User: The target is a VOC domain-containing protein from Pseudomonadota: MNRFHVHLNVADLEAGIRFYSALFAAEPAVRKPDYAKWMLEDPRVNFAISNTGRAPGIDHLGIQVDAAAALAEFGRRLDAAGTTVVPEEAAICCYAHSDKLWIEDPQGTRWETFHTTGDATTYYAGEAACATDGAACTPHVAAMTPKPATPTASCCAPKSGCC

The starting nanobody, numbered sequentially along its chain, is: QVQLVESGGGLVQAGGSLRLSCAASESISSFYRMGWFRQAPGPEREFVATIITSDGRTYYRNSVKGRFTISRDNAKNTVYLQMNNMKPEDTAVYYCAAQIPYRPPLPSDYDYWGQGTQVTVSS

Predicted complex (target, then binder):
């Protein structure tokens, strides 16, 4: 059974957690300093919020599937319809490992279809990645990116949102 | 200011090969992801291939898997697209793109773009 996914960027994570816990009458299933997630059964929703310094509002929508075959079927169907589908297998984002397909709708809304394959200890893979070939890593991380999501704000990698 | 310069485009017969290069004005290890996109006549720029610079993972559009290979040379600050067994459907302007912080690999989420290089596959 598929689960609808919503990921919001919020300015104040603790205020968001209080509000959504009350709205859903449930505590987050995952709670980290920069991220919280509710896994609801009614409605069947994976609802996530992040404070990574990106502008508040909807970061992306998605569909969580239970099997790799279901994800492959989304890919085939969207390819047949002529939609640009961008795969990202073995991704780490939002404290999870997943295989995912990214799509942008005609209005520019990001959609993610994904199959979660396990937990991760970091928000995304890039936090230590620059050192994997012996080069200094950045980014970052607290340190800032060249992208305008600065306020957002800050540096280094933990600021990117997905899943 | 990052600049990306594509080269290697041109005319090739169906079944032939071309290799595109994308030279960056700074170290490509500073980018999270680089990729190739293409635009045929029509409104949409389509994904071709991407590479994660830290670990070399690659992702391909289904229609090019097995024919195209993305690769990189950190010493030359260059990303390549080797295109083999080319088909008329591969005719397009090819663009190199780079993304510094992690973002989804969608065209709207790339920070820097090259000017494009024309590839034409004759039947």
């Amino acid at each position: 059974m598929n689960r609808f996914h919503v990921h919001l960027n919020v300015a104040d994570l603790e205020a968001g957690i209080r509000f959504y816990s009350a709205l859903f009458a449930a505590e987050p299933a995952v709670r980290k300093p920069d991220y919280a997630k509710w896994m609801l059964e009614d409605p069947r929703v994976n609802f996530a919020i992040s404070n990574t310094g990106r502008a508040p509002g909807i970061d992306h929508l998605g569909i969580q599937v239970d099997a790799a075959a279901a994800l492959a079927e989304f890919g085939r169907r969207l390819d047949a319809a002529g939609t640009t589908v961008v795969p990202e297998e073995a991704a780490i984002c939002c404290y999870a490992h997943s295989d995912k397909l990214w799509i942008e709708d005609p209005q520019g809304t990001r959609w993610e279809t994904f199959h979660t394959t396990g937990d991760a200890t970091t928000y995304y893979a890039g936090e230590a990645a620059c050192a994997t070939d012996g080069a200094a890593c950045t980014p970052h991380v607290a340190a800032m990116t060249p992208k305008p999501a600065t306020p957002t704000a800050s540096c280094c990698a933990p600021k990117s949102g997905c899943c | 200011q990052v600049q990306l310069v594509e080269s290697g485009g041109g005319l090739v017969q169906a079944g032939g090969s071309l290799r595109l290069s994308c030279a960056a004005s700074e170290s490509i290890s500073s980018f999270y992801r680089m990729g190739w996109f293409r635009q045929a006549p029509g409104p949409e720029r389509e994904f071709v291939a991407t590479i994660i610079t830290s670990d070399g993972r690659t992702y391909y559009r289904n229609s090019v898997k097995g024919r195209f290979t993305i690769s990189r040379d950190n010493a030359k600050n260059t990303v390549y697209l080797q295109m083999n067994n080319m088909k008329p459907e591969d005719t397009a302007v090819y663009y190199c793109a780079a993304q510094i912080p992690y973002r989804p690999p969608l065209p709207s989420d790339y920070d820097y773009w090259g000017q494009g290089t024309q590839v034409t596959v004759s039947s």

Advisor: All structures and outcomes here are predictions, untested by experiment.

User: What does R103I+P105V do to the nanobody?

Advisor: Predicted affinity decreases sharply. In the starting design, P105 rests against target V86 and W102, while R103 touches target R54 despite their like charges. The mutant cannot be placed reliably, so its contacts offer no explanation. The start remains the baseline.

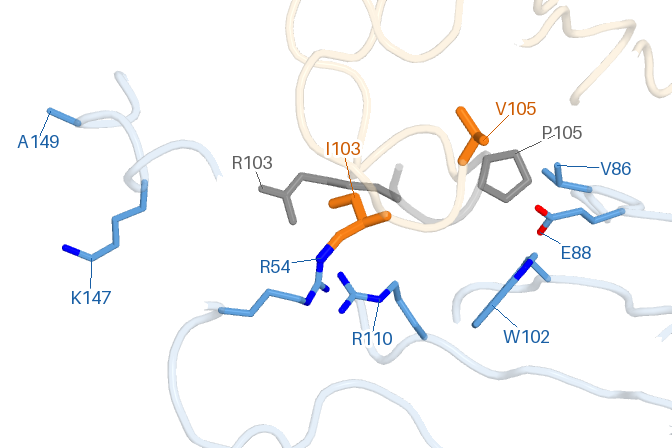
R103I+P105V near target R54, V86 and W102, with old side chains gray, new ones orange and target residues blue. The close-ups each come from a single predicted structure, whose polar contacts are dashed; the text follows the consensus of the predictions, so the two can differ.

User: And R57K+I100G?

Advisor: Predicted affinity is about the same, so the baseline stays. R57 hydrogen-bonds to the backbone of target E89 and A90, whereas lysine only leans on A90. Binder position 100 has no steady contact either way. The pose shifts, bringing P105 against target E88.

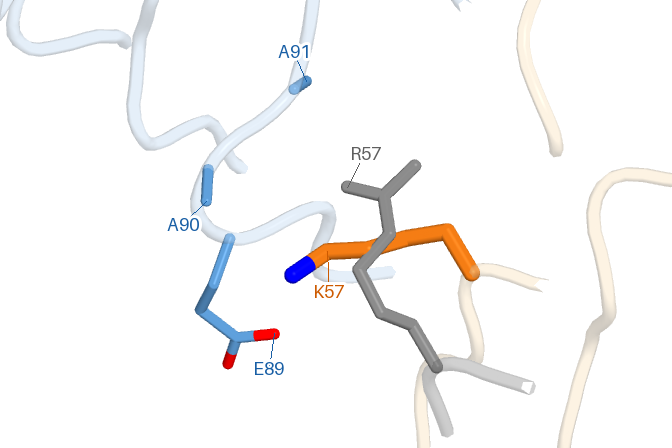
R57K beside target E89, A90 and A91.

User: What about R57N?

Advisor: There is little change in predicted affinity, and it is not kept. Asparagine only grazes target A90, and Y102 loses its hydrogen bond to target E88. A new salt bridge from framework K65 to target E89 may compensate.

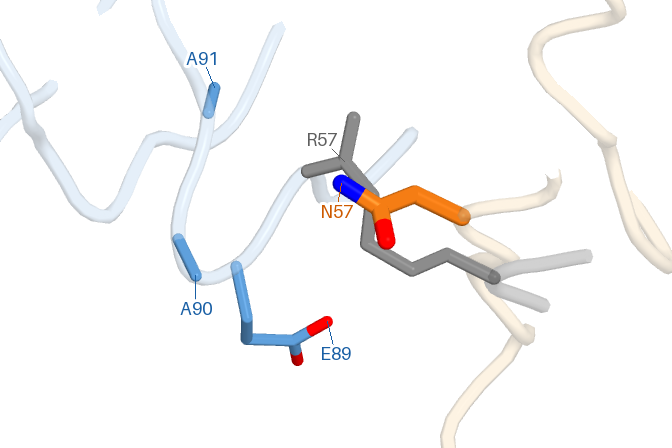
R57N beside target E89, A90 and A91.

User: How does S54Q+R103K fare?

Advisor: Predicted affinity holds level, and the baseline stands. Q54 brushes target G126, where serine had no steady contact. K103 keeps the positive charge but scarcely reaches target R54, and R57 loses its bond to the backbone of target E89.

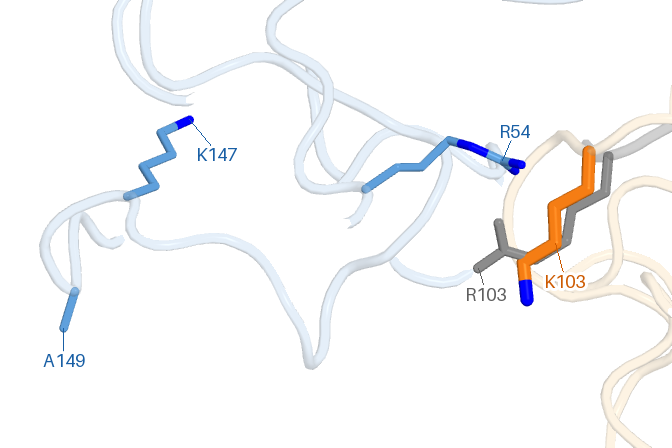
R103K near target R54, K147 and A149.

User: What happens with Y32T+Y59A+P105R?

Advisor: A large decrease in predicted affinity rules it out, and no reliable pose emerges. Y32 had only glancing contacts, but Y59 lay along target P87, E88 and E89, bonding to the last one's backbone. P105 sat on the hydrophobic target V86 and W102. Removing the Y59 ring or putting a charge on that patch could each be costly.

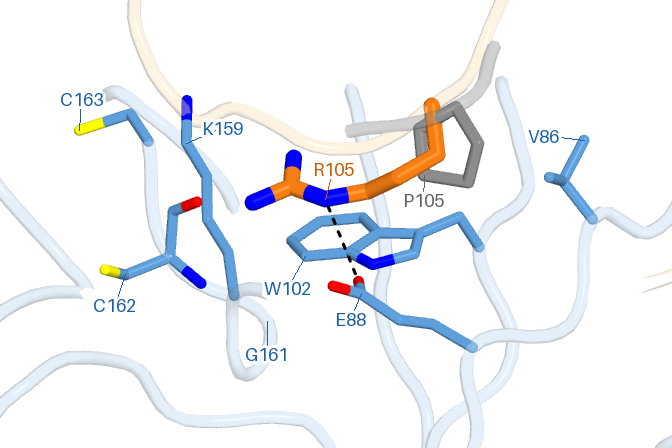
P105R near target V86, E88 and W102.

User: And I52R+Y59W?

Advisor: Predicted affinity increases, making this the baseline. I52 had no steady contact, but the longer arginine hydrogen-bonds to the backbone of target A90 and touches target A125. W59 preserves tyrosine's contacts and adds a hydrogen bond to target E89. As the pose shifts, Y32 meets target A125 and P105 meets target E88, while R57 loses its bond to target A90. Either mutation, or both, may be responsible.

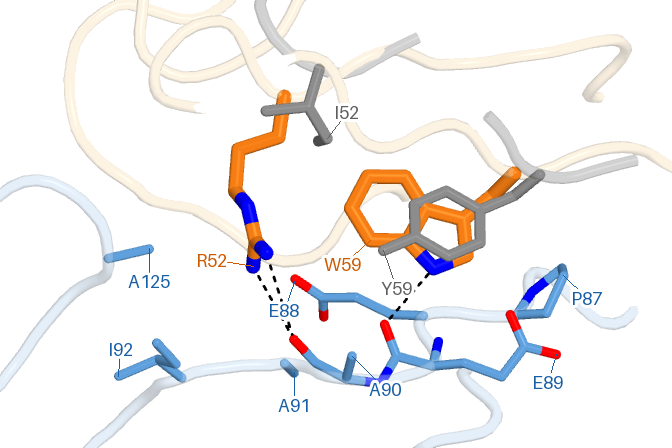
I52R+Y59W along target P87 to I92 and A125.

User: What does R103H+P104T do?

Advisor: It increases predicted affinity, and both mutations carry forward. R103 was only skimming target R54. Histidine nestles against target R54 and D59 and hydrogen-bonds to D59, plausibly because a mostly neutral, polar ring suits that mixed-charge spot. T104 keeps proline's contact with target W102 but not R110. Binder Y102 also gains contact with target C93 and loses its bond to target E88.

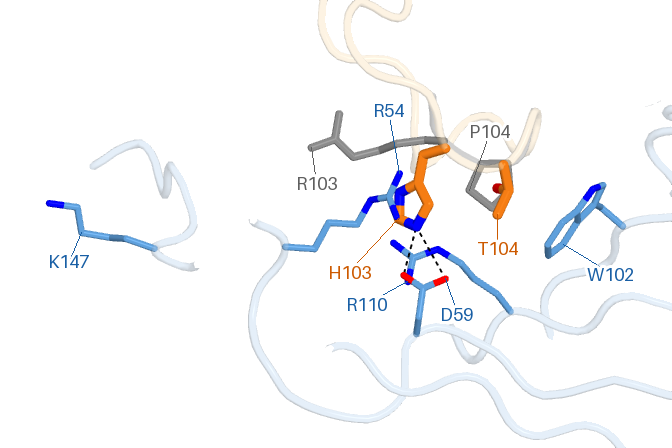
R103H+P104T near target R54, D59, W102 and R110.

User: What about W59Y+T104P?

Advisor: Predicted affinity decreases, so W59 and T104 stay. Tyrosine lacks the extra hydrogen bond to target E89. Proline regains target R110, but H103 comes away from target D59. Threonine may help position the histidine, though this mutant cannot separate the two reversions.

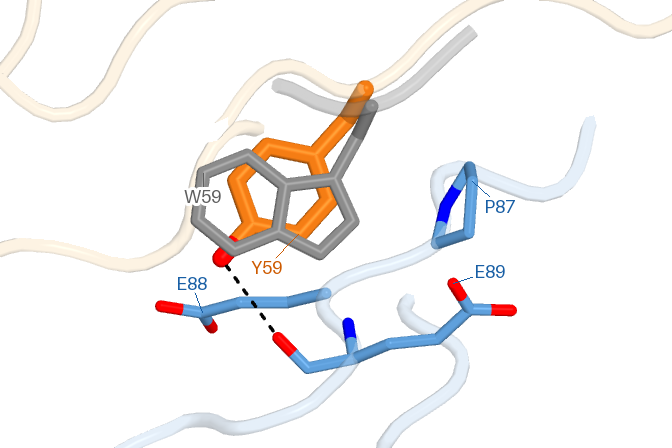
W59Y beside target P87, E88 and E89.

User: And R33L?

Advisor: Predicted affinity hardly moves, and R33 is retained. Leucine gives up the salt bridge to target E88 and makes no steady contact. However, Y102 regains its hydrogen bond to that glutamate, which may offset the loss.

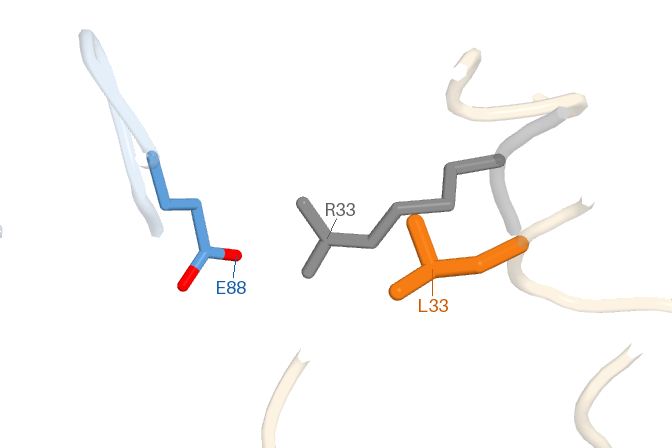
R33L near target E88.

User: How does Y102G fare?

Advisor: Predicted affinity increases, and G102 joins the baseline. The ring's packing against target C93 and Y124 disappears, but the binder backbone keeps its hydrogen bond to target R54 and adds one to target Y124. Glycine's flexibility may let CDR3 settle into that arrangement.

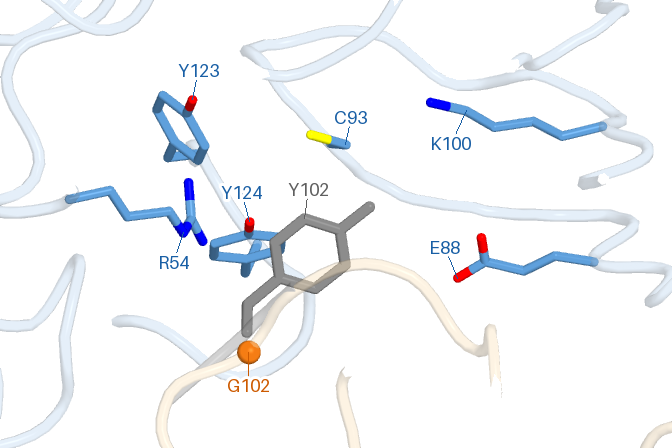
Y102G among target R54, C93 and Y124.

User: What about S29M?

Advisor: It leaves predicted affinity essentially unchanged and is not adopted. Neither side chain at this CDR1 position steadily touches the target.

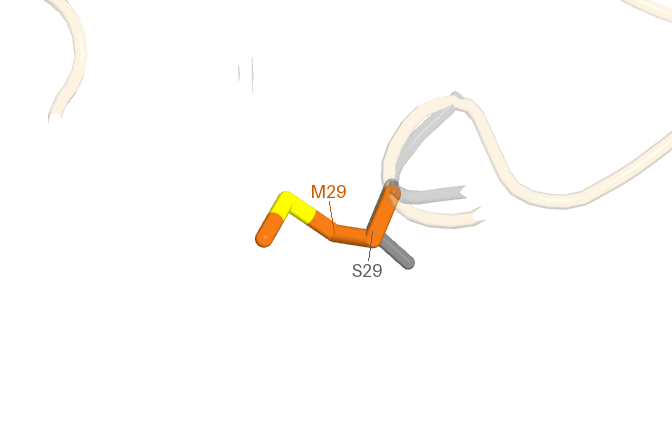
S29M, with no target residue close enough to draw.

User: And Y32I?

Advisor: Predicted affinity decreases, so tyrosine stays. Its ring lies against target Y124 and A125, while isoleucine finds no steady partner. R52 also loses target A125, R57 loses target A90, and G102 loses its bond to target Y124. Although H103 gains contact with target R110, the pattern suggests that Y32 supports its neighbours.

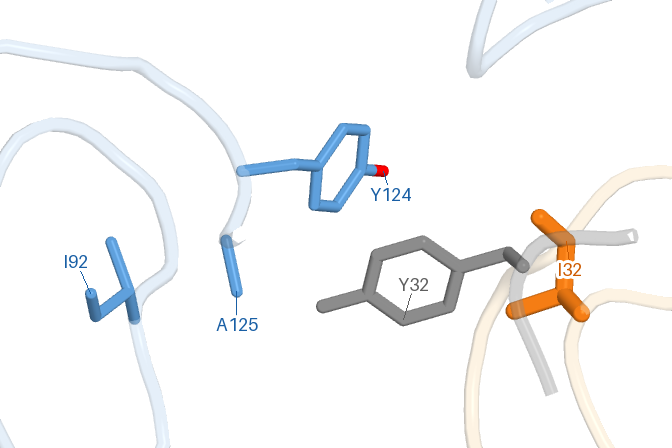
Y32I near target I92, Y124 and A125.

User: What does R33A do?

Advisor: Predicted affinity decreases steeply, and the baseline holds. The salt bridge to target E88 goes, and although Y32 now bonds to that glutamate, it leaves target Y124. H103 loses its bond to target D59, and P105 its contact with target E88. Leucine was tolerated here, so the missing bridge alone is an incomplete explanation. Alanine's smaller size may matter, as may the absence of Y102 to stand in.

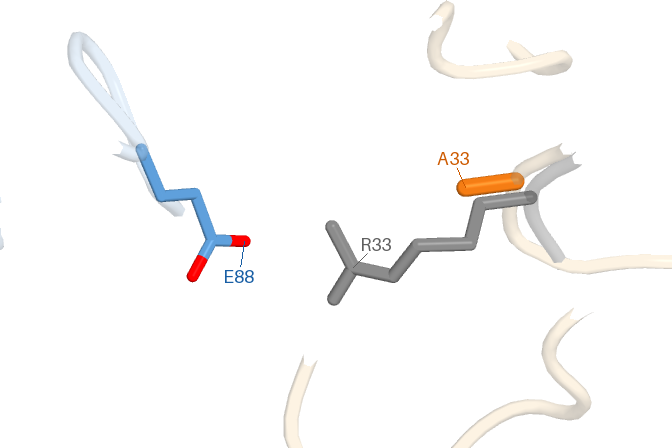
R33A near target E88.

User: What happens with Y32R+G102W+T104L?

Advisor: There is a large decrease in predicted affinity, so none is kept. R32 touches target Y124 but no longer A125. The new tryptophan packs against target Y124 in place of glycine's backbone bond to it, and L104 reaches target R110 as well as W102. Meanwhile R57 leaves target A90 and P105 leaves target E88. No single mutation can be blamed.

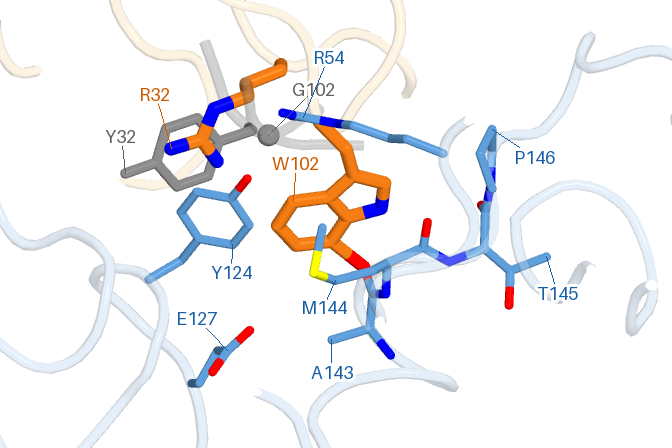
Y32R+G102W near target R54, Y124 and E127.

User: And G102F?

Advisor: Predicted affinity stays about level, and glycine remains. F102 keeps the backbone bond to target R54 and loses the one to target Y124, but its ring lies against target C93, Y123 and Y124, apparently an even trade. The contacts do not clearly explain why the similar tyrosine fares less well against glycine.

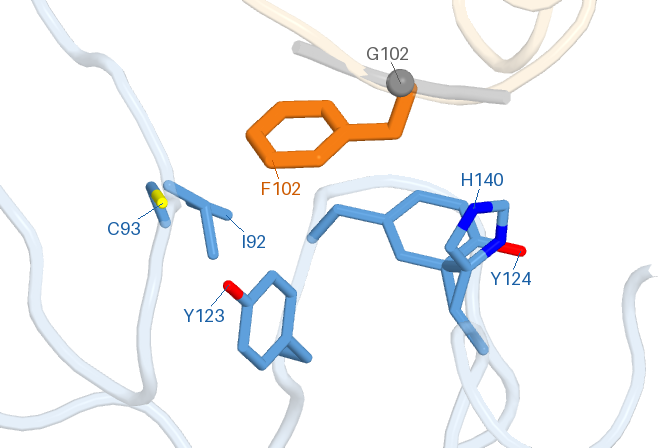
G102F among target C93, Y123 and Y124.

User: What about R57F+I100G+S108R?

Advisor: Predicted affinity increases, and this mutant becomes the baseline. Where S108 hydrogen-bonded to target E104, arginine forms a salt bridge, bonds to the backbone of target G108 and rests against target R110 despite their like charges. F57 covers target E89 as well as A90, while G100 gives up isoleucine's contact with target T145. R108 is a plausible contributor, but its effect is not isolated.

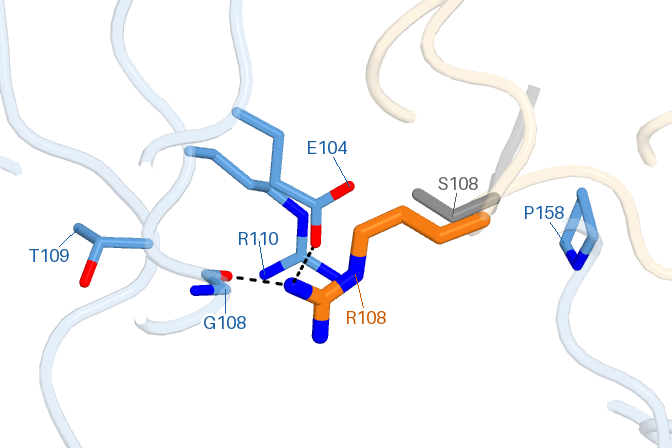
S108R near target E104, G108, T109 and R110.

User: Which design is best overall?

Advisor: It carries I52R+R57F+Y59W+I100G+Y102G+R103H+P104T+S108R, with a confidently modelled interface and far higher predicted affinity than the start: QVQLVESGGGLVQAGGSLRLSCAASESISSFYRMGWFRQAPGPEREFVATIRTSDGFTWYRNSVKGRFTISRDNAKNTVYLQMNNMKPEDTAVYYCAAQGPGHTPLPRDYDYWGQGTQVTVSS

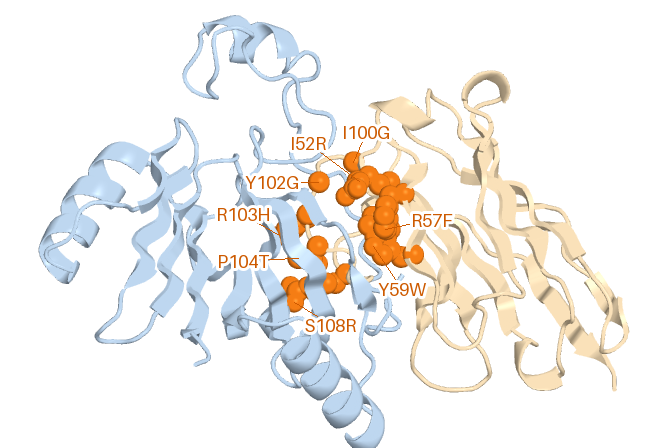
The whole final complex, with the target pale blue, the binder pale orange and side chains that differ from the start as orange spheres.

User: What does this target want from a binder?

Advisor: The predictions favor covering the target's V86 to A90 stretch with aromatic rings and hydrogen-bond donors: binder F47 and W59 for packing, R52 for the target backbone, and R33 opposite target E88. Binder position 57 is more tolerant, while Y32 supplies a useful ring against target Y124 and A125.

In CDR3, they favor glycine or phenylalanine at 102, and a polar H103, alongside T104, facing target R54 and D59. Nonpolar P105 and L106 cover target W102, while R108 and D109 pair with the opposite charges of target E104 and R110.

They disfavor isoleucine at binder position 32 and alanine at 33. Replacing P105 also looks risky, although that evidence comes only from combined mutations.